Reshaping a minibinder against an OsmC family peroxiredoxin

Our starting design was a helical minibinder of 81 residues, which laid its second and fourth helices across strands and loops of an OsmC family peroxiredoxin from Nocardioides.

Starting binder: NPLLEEAVDAFLEAVENYDEDDREDRVAVLTAANGLLAALSAAMQEGERDEAKEVVDEIIEKYRDDPELEDILEAMELTVQ

Target: MSATATVTTRTTGQPGRYILSAEGRHLVVDASAMTGGVAEAFVAQELLVGALATCAQAVVFAKGEEFEIRPTFVTVEVESDRDPEASPPVYSSITMDFVLGGIAQEDAQRLVDEFTSLCPIYYTVSQAAPMTVTVRVEP

Computed backbone of the complex, before any changes:
Amino acid sequence: MSATATVTTRTTGQPGRYILSAEGRHLVVDASAMTGGVAEAFVAQELLVGALATCAQAVVFAKGEEFEIRPTFVTVEVESDRDPEASPPVYSSITMDFVLGGIAQEDAQRLVDEFTSLCPIYYTVSQAAPMTVTVRVEP
Amino acid sequence: NPLLEEAVDAFLEAVENYDEDDREDRVAVLTAANGLLAALSAAMQEGERDEAKEVVDEIIEKYRDDPELEDILEAMELTVQ
Repeated sequence: MSATATVTTRTTGQPGRYILSAEGRHLVVDASAMTGGVAEAFVAQELLVGALATCAQAVVFAKGEEFEIRPTFVTVEVESDRDPEASPPVYSSITMDFVLGGIAQEDAQRLVDEFTSLCPIYYTVSQAAPMTVTVRVEP
Repeated sequence: NPLLEEAVDAFLEAVENYDEDDREDRVAVLTAANGLLAALSAAMQEGERDEAKEVVDEIIEKYRDDPELEDILEAMELTVQ
């Protein structure tokens, strides 16, 4: 089977509001305030960093099962920033802050290192924007 | 389908008293709408097509004349076709 993902967007009768579709799933999404939208639904920048956060959760738990390292929770905060003067208009930084519960710091770092090594979304984005990843644990 | 019923109830509650000039109300309606779209998609995938279509038909009949909901209703129709 192909490793292909296909999404479409279509306009609605409301400017700056679109329908994002994949495989029969649909979400209402908005243009950002910077492009004239009202940003009352998820916008493109949030969807981009949301993909990083989602893959991070998936890889951390899959490798946690493989290594028998089982955090009680995982929180991933992802922030993207851009220089409004940049040309080309690339993000100036993307930070990913992980908090894992109930495991040792070394184990948490090992799981996150698997994510940065295995996630194609992370690799692709890291070719274009500076990435910073931090990992800490809580009891 | 209890997950679909919960999503319908949340959407109807968000819309019932919403003030279209209040950003928080508009965000709440969109949040509930996107939750209902997910529940409709799940129902369609689980073979509950008749229930999903009936839910959408009832919502469209109730809100077809509200221009602020037009895009949301369009997404619901797409989900159940």

Every structure and binding effect here was computed rather than measured. On binder helix 2, R23 and R26 formed salt bridges with target E40, L30 lay against target R17 and E40, and N34 hydrogen-bonded to the backbone of target V28. On helix 4, D71 paired with target R17, while E74, A75 and L78 gathered around target I19. Each round made changes to the best binder so far, which we'll call the reference.

1. We begin with D71N and A75Q, which together ranked worse than the start. The first removed the charge that paired with target R17, and the second put a longer, polar side chain where alanine had met target I19. The variant could not be placed reliably on the target, so either explanation was only an inference.

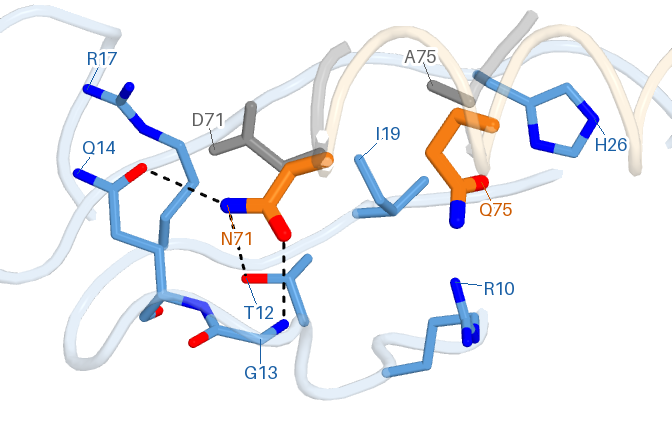
D71N and A75Q near target R17 and I19, with old side chains in gray, new ones in orange and target residues in blue. The close-ups each come from a single predicted structure, whose polar contacts are dashed; some don't hold up in repeat predictions, and the text doesn't count them.

2. R26K, Q45M and A75G gave a predicted loss, with no dependable model of the complex. Lysine kept the charge facing target E40, though perhaps not arginine's hydrogen-bonding geometry. Glycine gave up the methyl group against target I19 and may have loosened the helix.

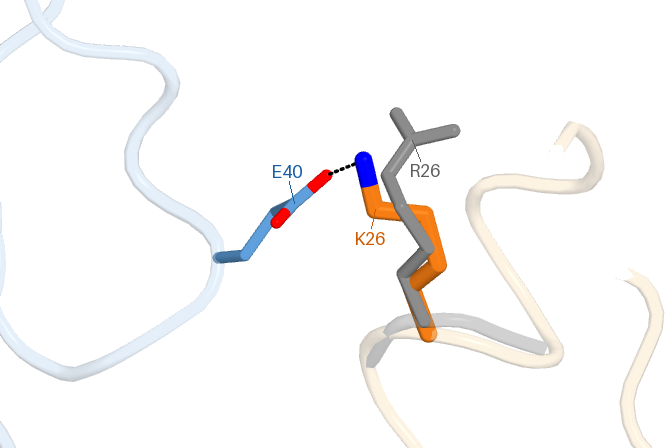
R26K beside target E40.

3. Next came R26E with L78K, and the pair was predicted to be harmful. The binding arrangement was uncertain, but chemistry suggested two problems: an acid replaced a partner of target E40, and a positive charge replaced the leucine nestled among target R10, I19 and H26.

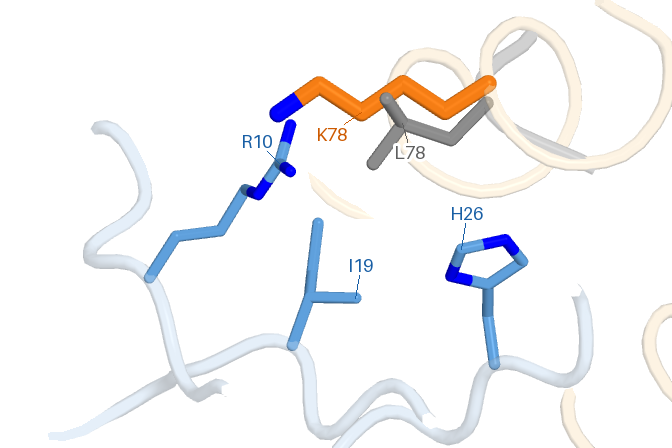
L78K laid onto the earlier design's pose, with target R10, I19 and H26.

4. The combination of R26Y, L37I and E74K ranked worse. Tyrosine could not form the salt bridge to target E40, and lysine left a charge beside the hydrophobic target I19. Binder L37 had only grazed the target, and no trustworthy new contacts emerged.

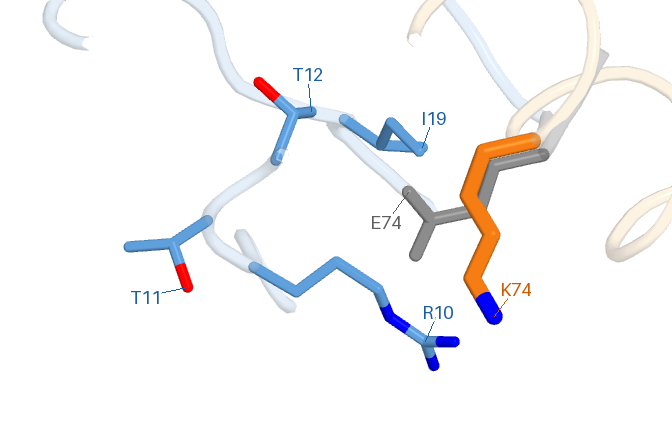
E74K near target R10, T12 and I19.

5. With N34Q and Q45N, the design was expected to be a weaker binder. Binder N34 had touched target L27 and bonded to the backbone of V28. Such bonds are sensitive to distance, so glutamine's extra carbon may have misplaced the amide, though the modelled complex was too uncertain to tell.

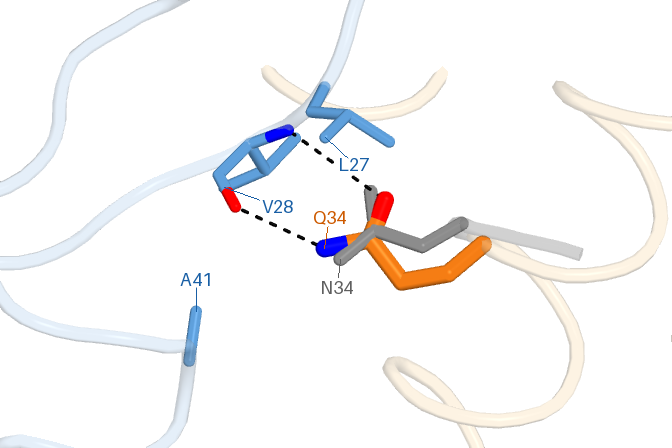
N34Q alongside target L27, V28 and A41.

6. L30V and A33G brought a predicted gain and became part of the reference. Where leucine had leaned on target R17 and E40, the shorter valine met target V28, plausibly a better partner for a nonpolar group. Binder position 33 had no lasting contact before or after, although its contribution could not be separated out.

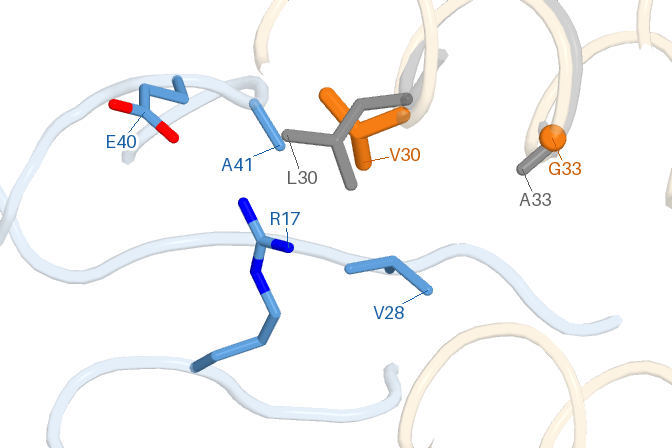
L30V and A33G with target R17, V28, E40 and A41.

7. Against this new reference, V30W, I72V and L78T ranked far worse, and the binder found no convincing placement. Tryptophan was probably too bulky for valine's spot on target V28. Threonine offered less reach and less nonpolar surface than leucine had given target R10, I19 and H26.

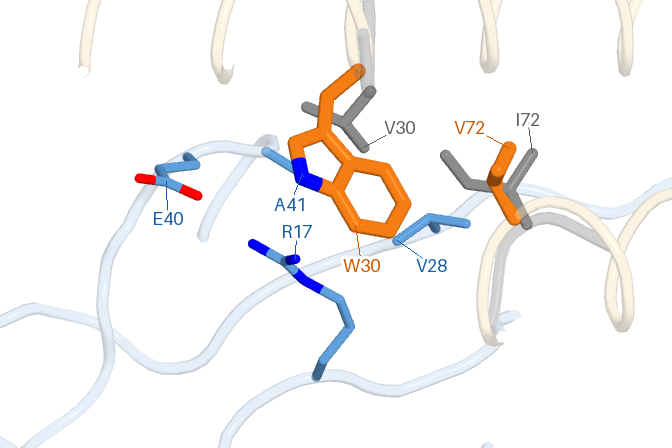
V30W and I72V near target R17, V28 and E40.

8. R26Q, N34Q and E74R produced a large predicted loss. They neutralized a partner of target E40, lengthened the amide that had bonded to target V28, and put a long cation by target I19. Without a reliable complex, the blame could not be divided.

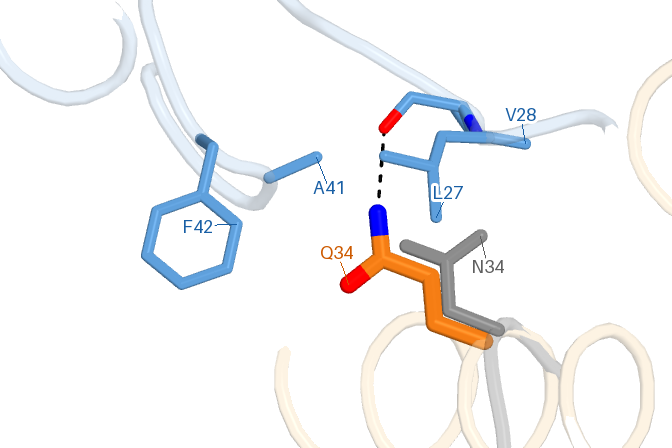
N34Q with target L27, V28, A41 and F42.

9. The design carrying E46L, D71A and E74I ranked better and took over as the reference. Binder A71 gave up the salt bridge to target R17 but still touched T12 and R17, reached V28, and bonded through its own backbone to Q14. Nearby, binder E70 gained a hydrogen bond to the backbone of target G13, as though the smaller neighbour let the helix settle against that loop. I74 gave target I19 a hydrophobic partner, while L46 made no steady contact.

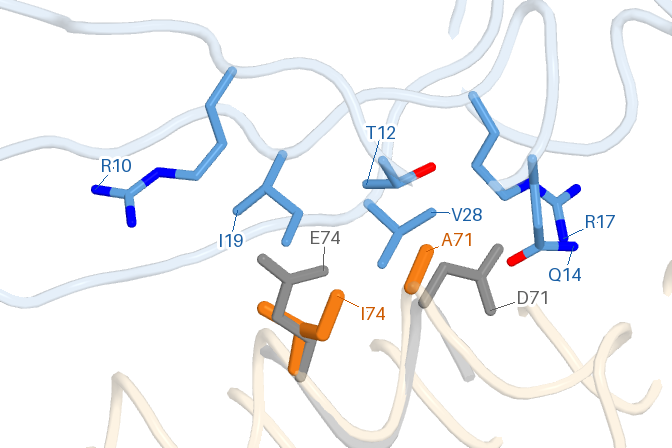
D71A and E74I among target T12, Q14, R17, I19 and V28.

10. P67A with A75Y was predicted to be very harmful. Binder position 67 only brushed target Q14 either way. The tyrosine kept target I19 and added H26, yet binder E68 and E70 lost their hydrogen bonds to target Q14 and G13. The ring may have propped the helix away from the loop.

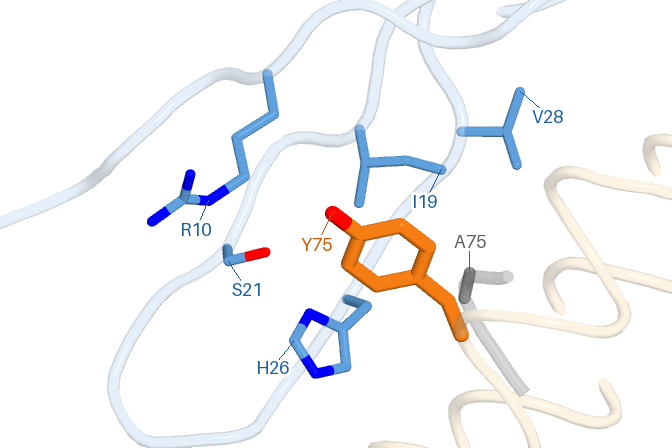
A75Y beside target I19, H26 and V28.

11. After R23K, G35N and A71D, the binder was expected to be much weaker. K23 still touched target E40, but without arginine's salt bridge or its bonds to the backbone of V38 and A39. The restored D71 bonded to target T12 but left V28, and the hydrogen bonds to target G13 and Q14 disappeared. Both helices thus lost contacts, while binder N35 added none.

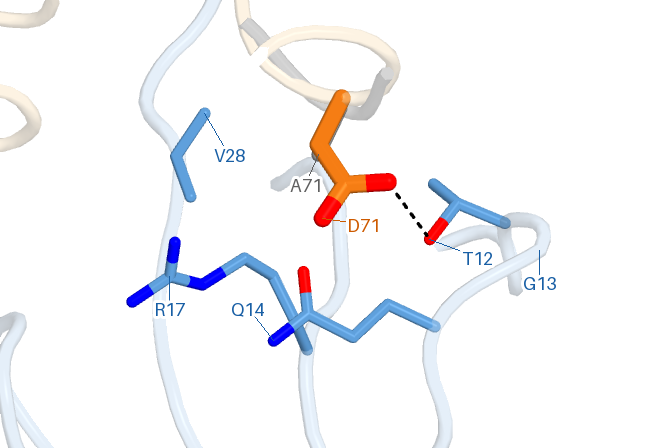
A71D near target T12, G13, Q14, R17 and V28.

12. R26E, E70R and L78W ranked worse. E26 brought like charge close to target E40, and binder R23 lost its salt bridge there too, which suggested repulsion. At binder position 70, the hydrogen bond moved from the backbone of target G13 to that of T12. Tryptophan kept leucine's target neighbours, so its own effect was unclear.

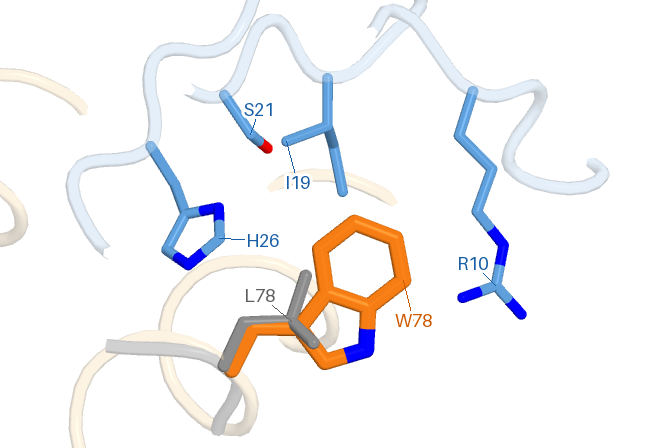
L78W with target R10, I19, S21 and H26.

13. I74W, L78V and T79K led to a large predicted loss. W74 added contact with target R10, and K79 bonded to the backbone of target G24. However, V78 let go of target R10 and I19 and scarcely reached H26, while binder A71 slipped off target V28. The new contacts apparently could not make up for the lost packing.

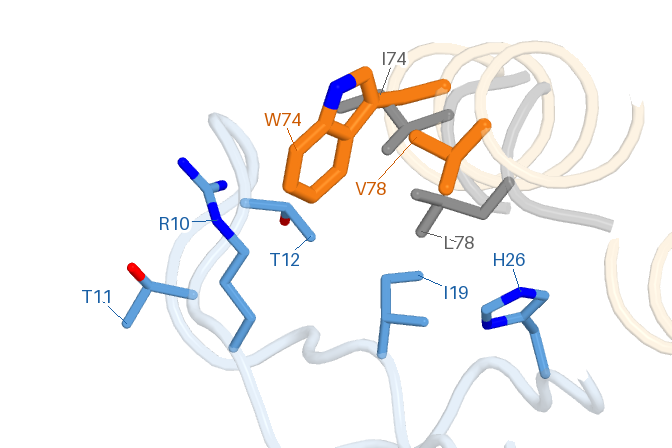
L78V and I74W around target R10, I19 and H26.

14. Then came A71Y, A75S and L78Y, which ranked far worse. Y71 lay against target Q14 without alanine's backbone bond, and binder E68 and E70 lost their bonds to the same loop. S75 only skimmed target I19, while Y78 kept leucine's partners. Helix 2 gained contacts around target E23, G24 and H26, so the binder may have tilted away from the loop.

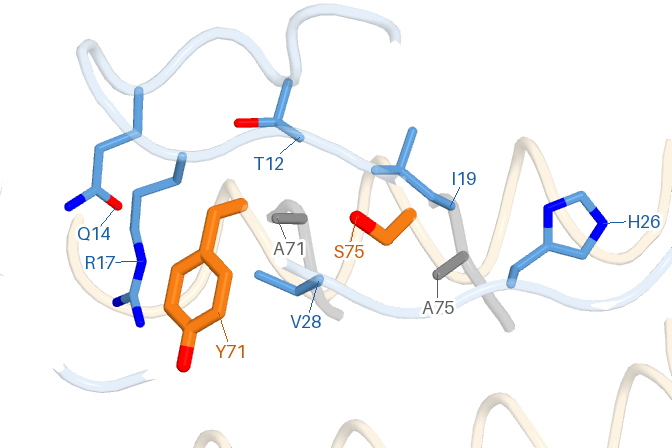
A71Y and A75S facing target Q14, R17, I19 and V28.

15. A75Y, L78V and T79S were together predicted to be very harmful. As before, tyrosine reached target H26 and valine fell short of target R10 and I19; S79, like threonine, hardly touched the target. Binder E70 lost its bond to target G13, and A71 lost target V28. Extra bulk at position 75 seemed a poor substitute for reach at 78.

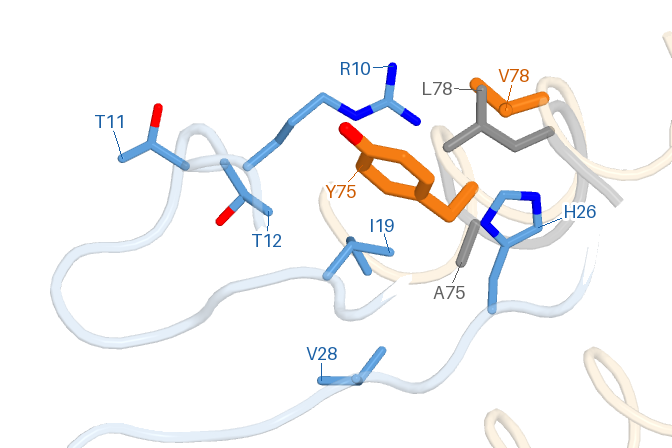
A75Y and L78V near target R10, I19 and H26.

16. With V30N and I74E, a much weaker binder was expected. N30 made hydrogen bonds to target R17 and the backbone of E40, but abandoned the nonpolar contacts with V28 and A41. Glutamate still touched target I19, now with a charged side chain. Polar groups must shed water to enter an interface, and the new bonds probably did not repay that cost.

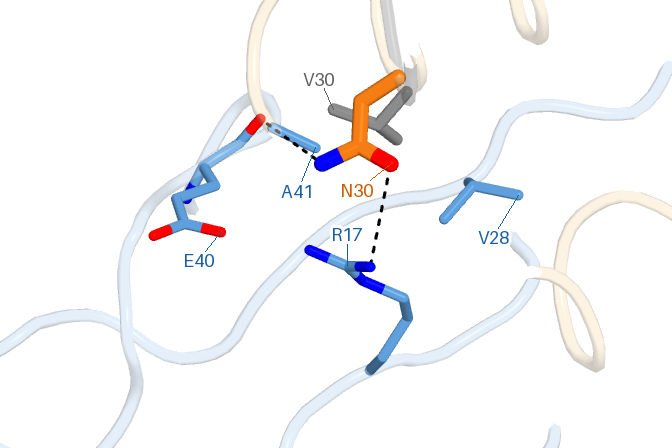
V30N among target R17, V28, E40 and A41.

17. P2E, L3E and Y18M yielded a predicted gain, and all were carried into the reference. These positions, on binder helix 1 and a loop, made no lasting target contact before or after. The contacts therefore did not explain the result; an effect on overall charge or on the binder's fold remained a guess.

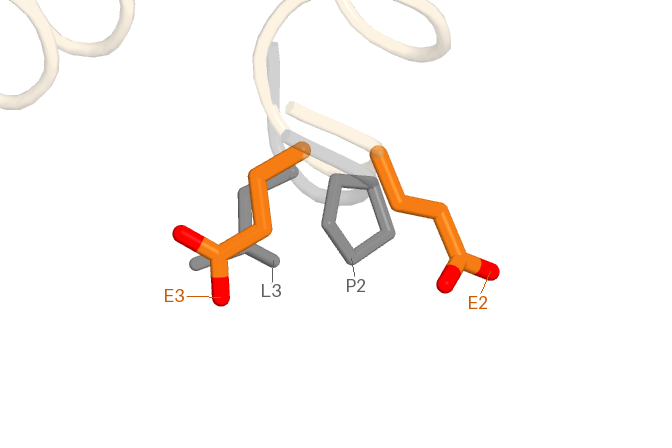
P2E and L3E on the binder, with no target residue close enough to draw.

18. V30I, E68L and A71D ranked far worse than the updated reference. Isoleucine, just one carbon larger than valine, kept target R17 and A41 but lost V28. L68 left target Q14, and D71 again traded target V28 and Q14 for a bond to T12. Binder E70 also released target G13. The resemblance to round 11 cast suspicion on the aspartate, though it was never changed alone.

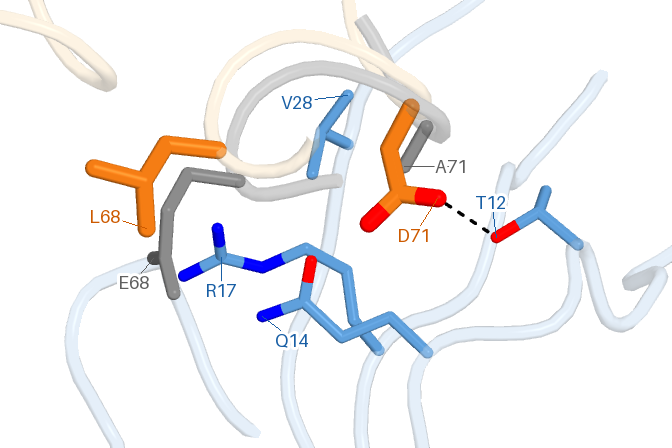
A71D and E68L with target T12, Q14, R17 and V28.

19. L69H, E70L and I74N resulted in a predicted loss. Binder position 69 stayed at the fringe of the interface. L70 lost glutamate's bond to target G13, although its backbone bonded to Q14. N74 made only glancing contact with target I19, so weaker hydrophobic packing was a plausible cause.

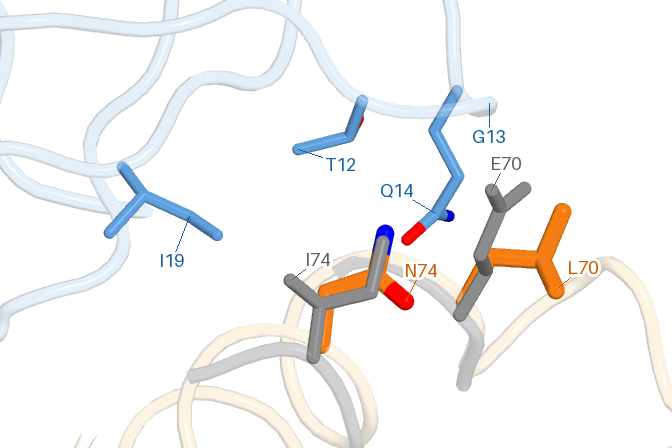
E70L and I74N beside target T12, G13, Q14 and I19.

The best design overall came from round 17: NEELEEAVDAFLEAVENMDEDDREDRVAVVTAGNGLLAALSAAMQLGERDEAKEVVDEIIEKYRDDPELEAILIAMELTVQ

It carried P2E, L3E, Y18M, L30V, A33G, E46L, D71A and E74I. It ranked far better than the start, and its interface was predicted with confidence.

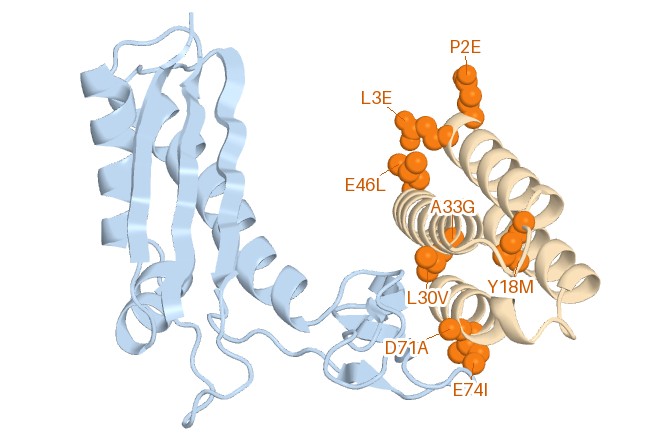
The whole final complex, with the target in pale blue, the binder in pale orange and side chains that differ from the start as orange spheres.

So what did this target want from a binder? Changes always came in groups, so the preferences at single positions are inferred. On helix 2, the predictions favored arginines at 23 and 26 around target E40, a compact valine at 30 against target V28, and an asparagine at 34 bonding to that residue's backbone. On helix 4, they favored alanines at 71 and 75, apparently letting E68 and E70 hold the target loop at G13 and Q14. They also favored hydrophobic side chains of medium size around target I19, with isoleucine at 74 and leucine at 78.

The predictions went against designs with an acid at 26, larger or polar groups at 30, 71 or 75, glycine at 75, polar or bulky residues at 74, or a shorter, charged or aromatic residue at 78. Across the site, they generally preferred close nonpolar packing and bonds to the target's backbone over extra contacts that disturbed that fit.